Interviewer: The starting design is a nanobody against a DUF1318 domain-containing protein from Enterobacterales.

Target: MKIQLAVILVALSLFSGNGWALTLNEARTQGRVGETLNGYLVALQTDAETQALVSEINKARSASYQQLAESNNIPPDEVAKMAGQKLVARAKPGEYVQGINGKWLRK

Starting nanobody: QLQLVESGGGLVQAGGSMRLSCAASGSVKNHNMGWHRQAPGKQRELVALIDAGLIQYDDSVKGRFTISRDNTKNTVYLQMNSLKVEDTAVYYCARDEMDGLNQVLRWGQGTQVTVSS

Folding the sequences together gives this model.
């Protein structure tokens, strides 16, 4: 009985995005990560969970940027800048973005 | 279906000015809009981006080109000043409909800009 309830709650949390793993939205809201104009996420905290999230997200972004660059015959770093523009522009109030001189700004 | 139509290109002497327009059949508000250019034999390259109040330029045009938009006319502009022969290209308007890791770029047909020395 207790084990079944724990499994159900964990499964529901994973489906709702409120599981044991840090999500990107949680990390943004908690000020643990920030967006850059070059299209890549930066860790604002040094803990292993935040670093692992940033690495995973940036690996996926890099692959997506490369694929779009190839299908549109544009350089991948320009695709990344296009994505960075959107990500910074749509950052919610309280989330962090990085300016040209490396200075962090809270939206 | 979204349509993007560029206009305003043509022949201009080096040092001159030109204004390009991109008329969209849908909203340009709340979208990442951009100008790109492609010279013969080269990759299409980013020139300028505008999304809300956030604007970026390629280093090669910074200080000479200005991107702007009119949300009521669904039109994006590129004001080009101090034109150089190297600015000769077909200029394309684009709307970036990026959603998460999936991206769909919508392109116009382009307008030719020729800068003569």

How does it sit?

Designer: It lies against a mostly helical surface. Numbering runs sequentially along each chain, without an antibody scheme. The binder's framework meets target Asn72 to Pro75, Glu78 and Met82. CDR2 covers target Gln85, Val88 and Ala89, CDR1 hydrogen-bonds to target Met82 and Arg90, and CDR3 reaches target Arg61, Leu68 and Lys86.

Nothing here is measured in a lab: the structures are predicted, and each effect is judged by a model's score for the interface.

Interviewer: What does Ile55Thr do in the first round?

Designer: Binder Ile55, in CDR2, only grazes target Gln85. The variant ranks about level with the start, which remains the reference, the design to beat. Threonine grazes the same residue, so this side chain probably contributes little.

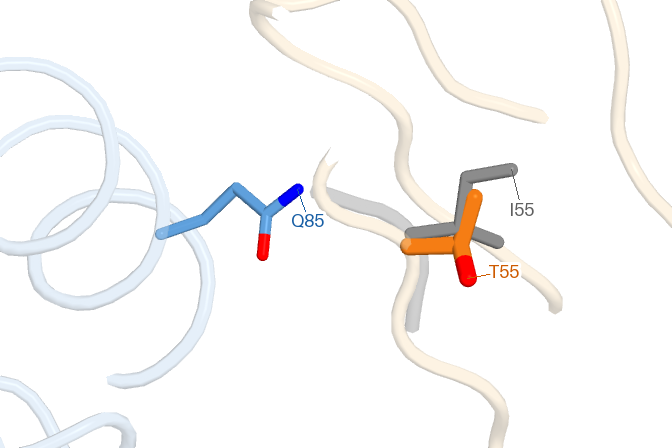
Ile55Thr beside target Gln85, with the old side chain gray, the new one orange and the target blue. Dashes in these pictures mark polar contacts in a single prediction; the description keeps to bonds found in a majority of the models.

Interviewer: And Gln56Glu, next door?

Designer: Binder Gln56 rests against target Leu37 and hydrogen-bonds to target Gln85. The predicted effect is strongly negative. The model cannot place the variant reliably. Since the shape hardly changes, the likely cost is a negative charge in a partly nonpolar spot.

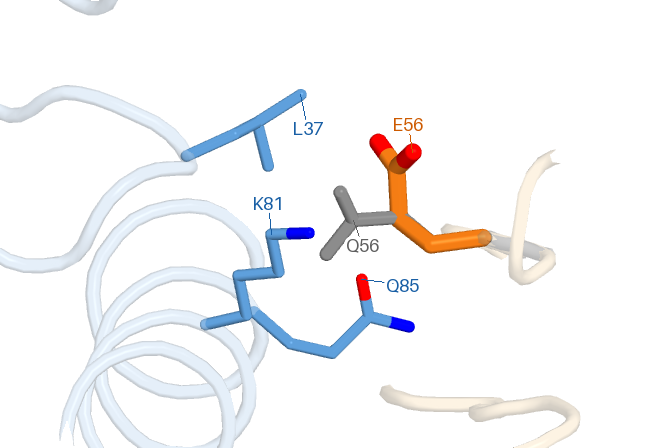
Gln56Glu laid onto the reference pose, with target Leu37, Lys81 and Gln85.

Interviewer: How about Met98Gln + Leu105Asp?

Designer: Both are in CDR3, where Met98 contacts target Lys86 and Leu105 lies against target Asn72 and Met82. The pair ranks lower. The binder adopts a different pose, with its Gln98 on target Leu24 and its Asp105 lacking a steady partner. Losing two hydrophobic side chains plausibly undermines the original fit, but their shares cannot be separated.

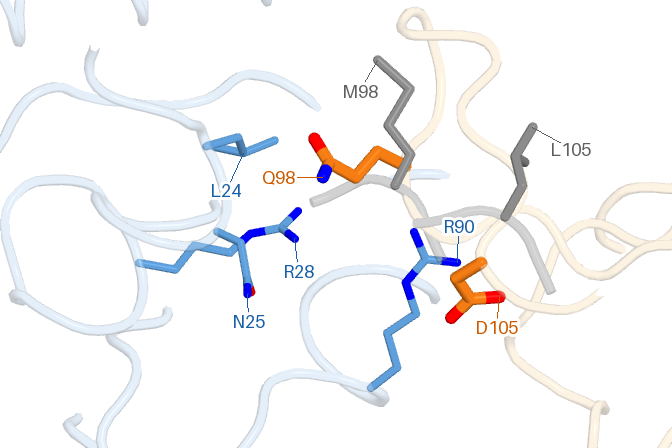
Met98Gln + Leu105Asp, with the old binder laid onto the new pose near target Leu24, Asn25, Arg28 and Arg90.

Interviewer: What happens with Asp51Val?

Designer: Binder Asp51, in CDR2, touches target Ala89 and forms a salt bridge with target Arg90. Valine comes out far behind in the prediction. No dependable pose emerges, perhaps because a nonpolar side chain cannot pair with this positively charged part of the target.

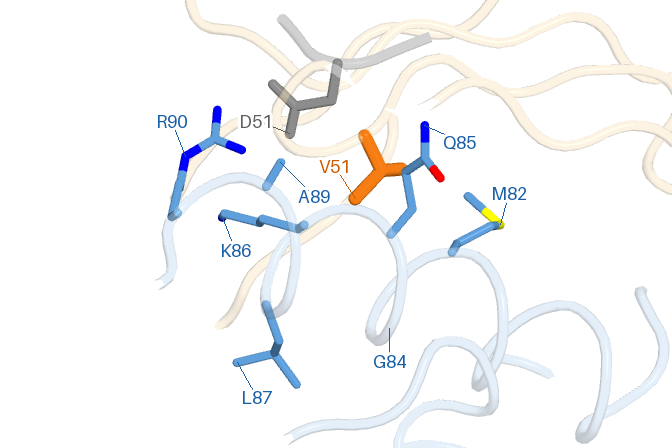
Asp51Val laid onto the reference pose, near target Gln85, Lys86, Ala89 and Arg90.

Interviewer: And Leu54Gln + Leu105Val?

Designer: Binder Leu54 nestles against target Gln85, Val88 and Ala89, with a backbone hydrogen bond to that glutamine. Binder Leu105 still covers target Asn72 and Met82. The calculation strongly disfavors the pair and leaves its placement uncertain. Glutamine may be too polar for its patch, or valine too short to reach, or both.

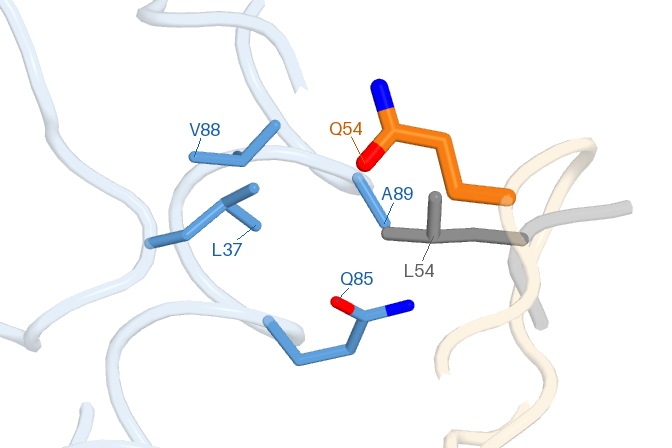
Leu54Gln with target Leu37, Gln85, Val88 and Ala89.

Interviewer: What does Leu101Pro do?

Designer: Binder Leu101, in CDR3, leans on target Arg61. Proline ranks higher, so this variant becomes the reference. The proline has no lasting target contact, but binder Leu46 now meets target Lys81, and binder Met98 reaches target Leu68 and Met82. Binder Gln56 loses its packing against target Gln85. Proline restricts the backbone, so it may help indirectly by shaping the loop.

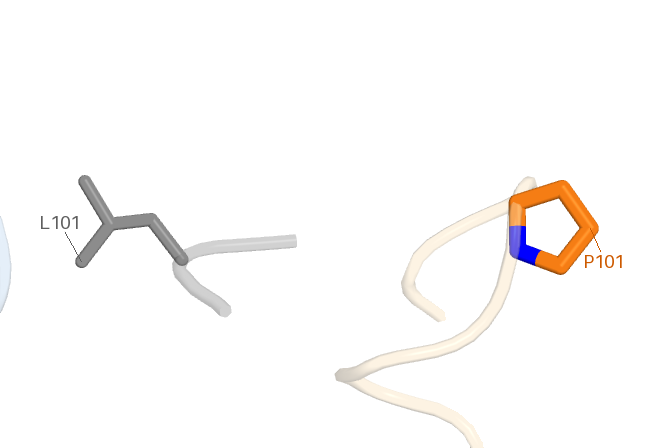
Leu101Pro, with the old binder laid onto the new pose and no target residue close enough to draw.

Interviewer: With Pro101 in place, what about Ile50Gln?

Designer: Binder Ile50, in CDR2, only brushes target Gln85. The variant is far inferior by the score. Glutamine makes the same marginal contact. Binder Gln56 regains packing against target Gln85, while binder Asn32 loses it and binder Leu46 leaves target Lys81. The edited residue's own contact does not explain the drop; isoleucine may support CDR2 from within.

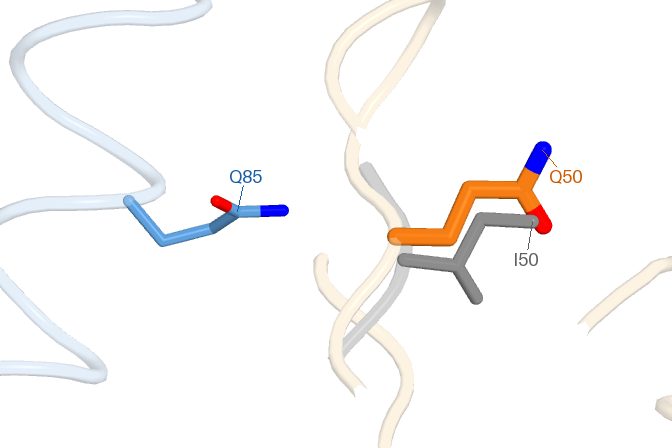
Ile50Gln beside target Gln85.

Interviewer: How does Asp99Gly + Leu105Ile fare?

Designer: Binder Asp99, in CDR3, forms salt bridges with target Lys86 and Arg90, and binder Leu105 sits on target Asn72 and Met82. This pair ranks much lower, with no trustworthy pose. Glycine removes the charge and loosens the loop, which seems a plausible cause, although isoleucine's different branching could also matter.

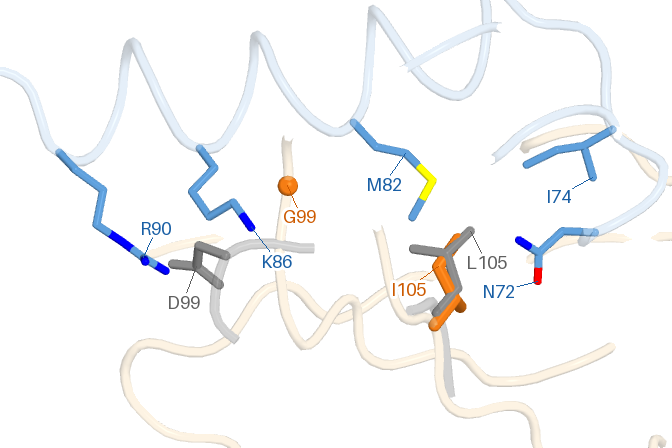
Asp99Gly + Leu105Ile laid onto the reference pose, with target Asn72, Ile74, Met82, Lys86 and Arg90.

Interviewer: And Ile55Thr + Asp99Pro?

Designer: Binder Ile55 skims target Gln85, and binder Asp99 has those same salt bridges. The predicted effect is large and negative, and the model settles on no convincing arrangement. Ile55Thr alone is neutral in the starting design, so suspicion falls on Asp99Pro, through lost charge or a backbone constraint that does not suit this position.

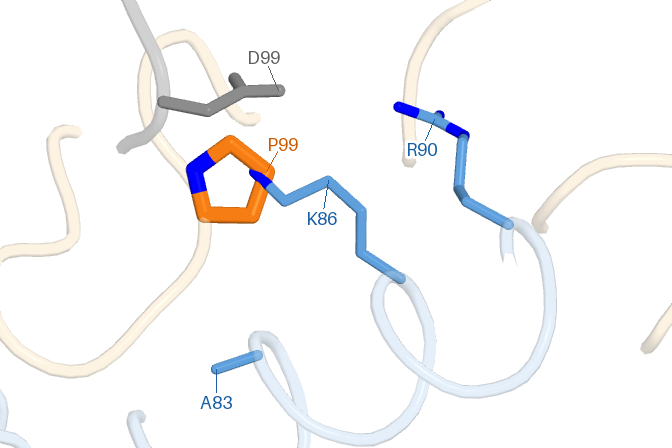
Asp99Pro laid onto the reference pose, with target Ala83, Lys86 and Arg90.

Interviewer: What about Leu54Ala + Met98Gly?

Designer: Binder Leu54 covers target Gln85, Val88 and Ala89, while binder Met98 now lies on target Leu68, Met82 and Ala83. The variant falls far behind in the prediction. Only backbone hydrogen bonds remain at these positions, from Ala54 to target Gln85 and from Gly98 to target Lys86. Nearby CDR3 residues gain contacts with target Lys86 and Leu87, but binder Asn32 and Leu46 lose contacts. The gains apparently cannot replace the lost hydrophobic packing, though neither edit is isolated.

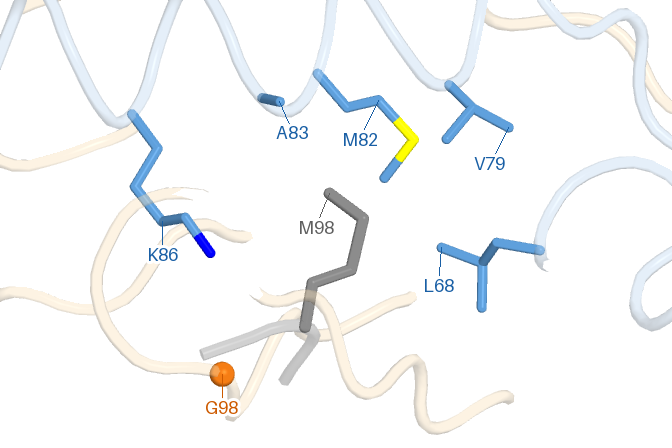
Met98Gly with target Leu68, Val79, Met82, Ala83 and Lys86.

Interviewer: What happens with Asp96Phe?

Designer: Binder Asp96, in CDR3, makes a salt bridge with target Lys86. The calculation favors phenylalanine, which joins Pro101 in the reference. The ring settles against target Leu68, Met82 and Ala83. Binder Met98 moves from target Leu68 and Met82 to Lys86, binder Leu54 gains target Ile100, and packing against target Gln85 passes from binder Asn32 to Gln56. Covering the nonpolar patch with a ring seems worth more than this particular salt bridge.

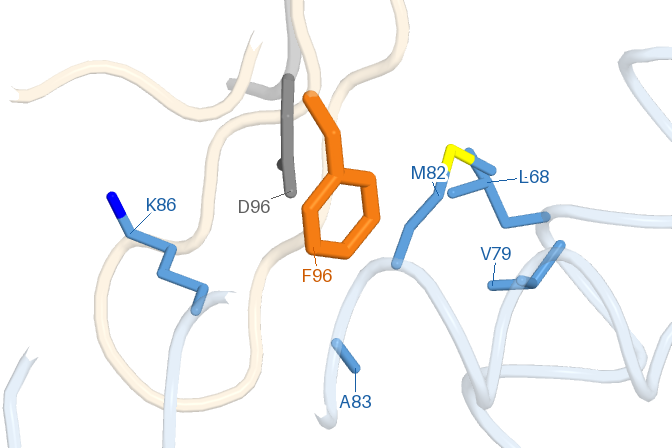
Asp96Phe with target Leu68, Val79, Met82, Ala83 and Lys86.

Interviewer: How about Ile50Leu + Leu105Asp?

Designer: Binder Ile50 hardly reaches target Gln85, and binder Leu105 rests on target Asn72 and Met82. By the score, the pair is greatly inferior. Its pose is unresolved. A charge beside target Met82 is a likely problem, consistent with the earlier round containing Leu105Asp, but both rounds include another edit.

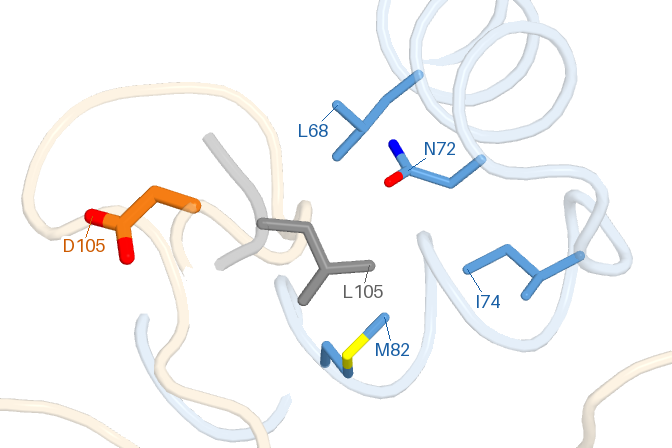
Leu105Asp laid onto the reference pose, with target Leu68, Asn72, Ile74 and Met82.

Interviewer: And His31Tyr + Gln56Phe?

Designer: Binder His31, in CDR1, grazes target Arg90. Binder Gln56 contacts target Leu37 and hydrogen-bonds to target Gln85. The pair comes out ahead in the prediction, and both edits enter the reference.

Tyr31 only brushes target Lys86, while Phe56 lies against target Lys81, possibly using the lysine's hydrocarbon stem. Binder Asn30 switches its backbone hydrogen bond from target Arg90 to Lys86, and binder Asn32 gains packing with target Met82 and a hydrogen bond to target Gln85. Binder Leu46 and Asp51 lose target Lys81 and Ala89, respectively. Either the ring contact or the CDR1 adjustment could explain the gain, so neither edit gets sole credit.

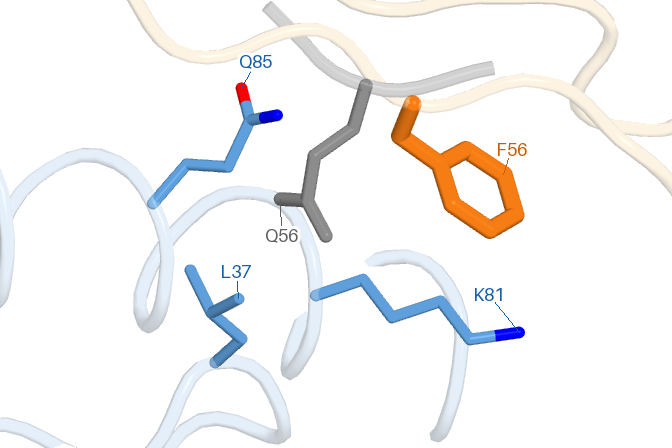
Gln56Phe with target Leu37, Lys81 and Gln85.

Interviewer: What does Gln103Lys do?

Designer: Binder Gln103, in CDR3, hydrogen-bonds to target Ser64 and leans on target Tyr65. Lysine ranks far lower, and the model cannot position the binder with confidence. A longer, charged side chain probably fits poorly where the neutral amide sits.

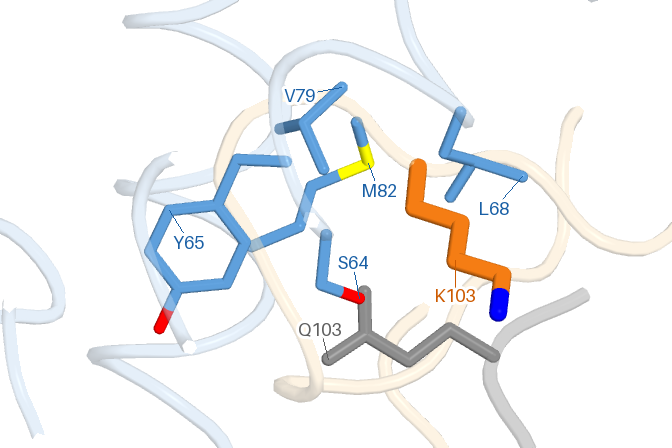
Gln103Lys laid onto the reference pose, near target Ser64, Tyr65 and Leu68.

Interviewer: How does Met98Val fare?

Designer: Binder Met98 now lies along target Lys86 and Leu87, with a backbone hydrogen bond to target Arg90. Valine is heavily disfavored by the calculation. It scarcely reaches target Lys86. Binder Asn30 and Asp51 return to target Arg90, and binder Asn32 loses its recently gained contacts. The short, branched side chain seems to lack methionine's reach.

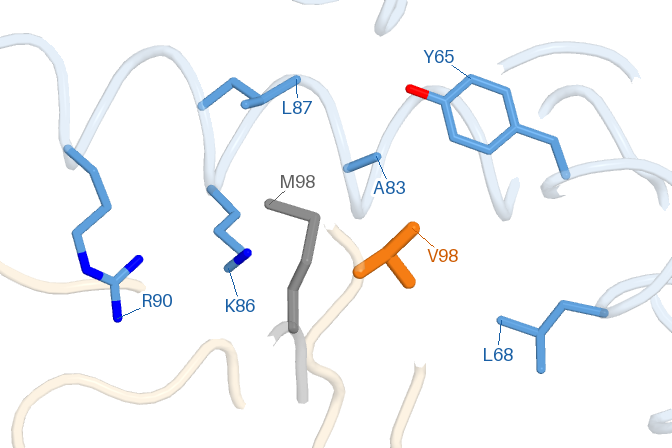
Met98Val near target Lys86, Leu87 and Arg90.

Interviewer: And Ile50Asp?

Designer: Binder Ile50 still only skims target Gln85. The predicted effect is sharply negative, with no reliable pose. As with glutamine here, target contacts offer little explanation, and I infer that the nanobody needs a hydrophobic residue to support its own structure.

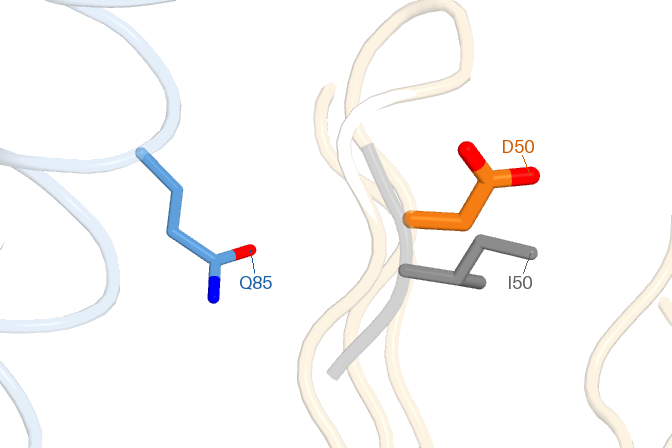
Ile50Asp beside target Gln85.

Interviewer: Which design stands highest overall?

Designer: The one carrying His31Tyr + Gln56Phe + Asp96Phe + Leu101Pro. It is far superior to the start by the score, and its interface is predicted with confidence.

Final nanobody: QLQLVESGGGLVQAGGSMRLSCAASGSVKNYNMGWHRQAPGKQRELVALIDAGLIFYDDSVKGRFTISRDNTKNTVYLQMNSLKVEDTAVYYCARFEMDGPNQVLRWGQGTQVTVSS

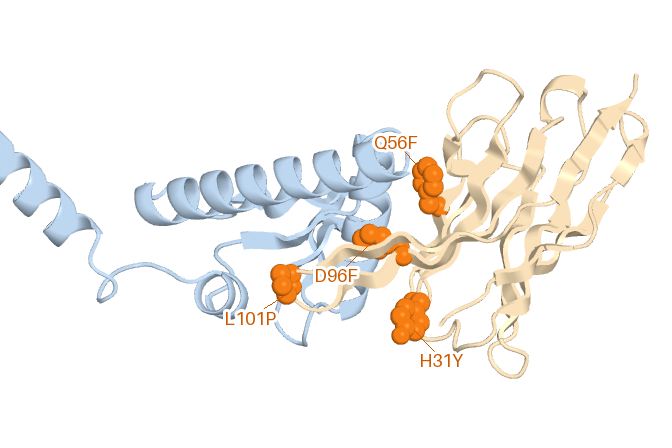
The whole final complex, with the target pale blue, the binder pale orange and side chains that differ from the start as orange spheres.

Interviewer: So what does this target want from a binder?

Designer: The predictions favor sizeable hydrophobic side chains along its helices: binder Phe96 on target Leu68, Met82 and Ala83, and binder Met98 along target Lys86 and Leu87. Binder Leu54 on target Val88 and Ala89, Leu105 on target Met82, and Phe56 on target Lys81 fit that pattern, though their evidence comes from paired edits.

They also favor selected polar partners: acidic binder Asp51 by target Lys86, and neutral binder Gln103 at target Ser64. Binder Asp99 looks worth keeping, although it is not among the final design's main contacts. Binder Ile50 and Pro101 appear to help through shape. The framework's contacts with target Asn72 to Pro75 and Glu78 persist, but no edit tests them.

The predictions argue against polar residues at binder position 50, a negative charge at 56 and probably 105, valine at 51, lysine at 103, and shortening the side chain at 98.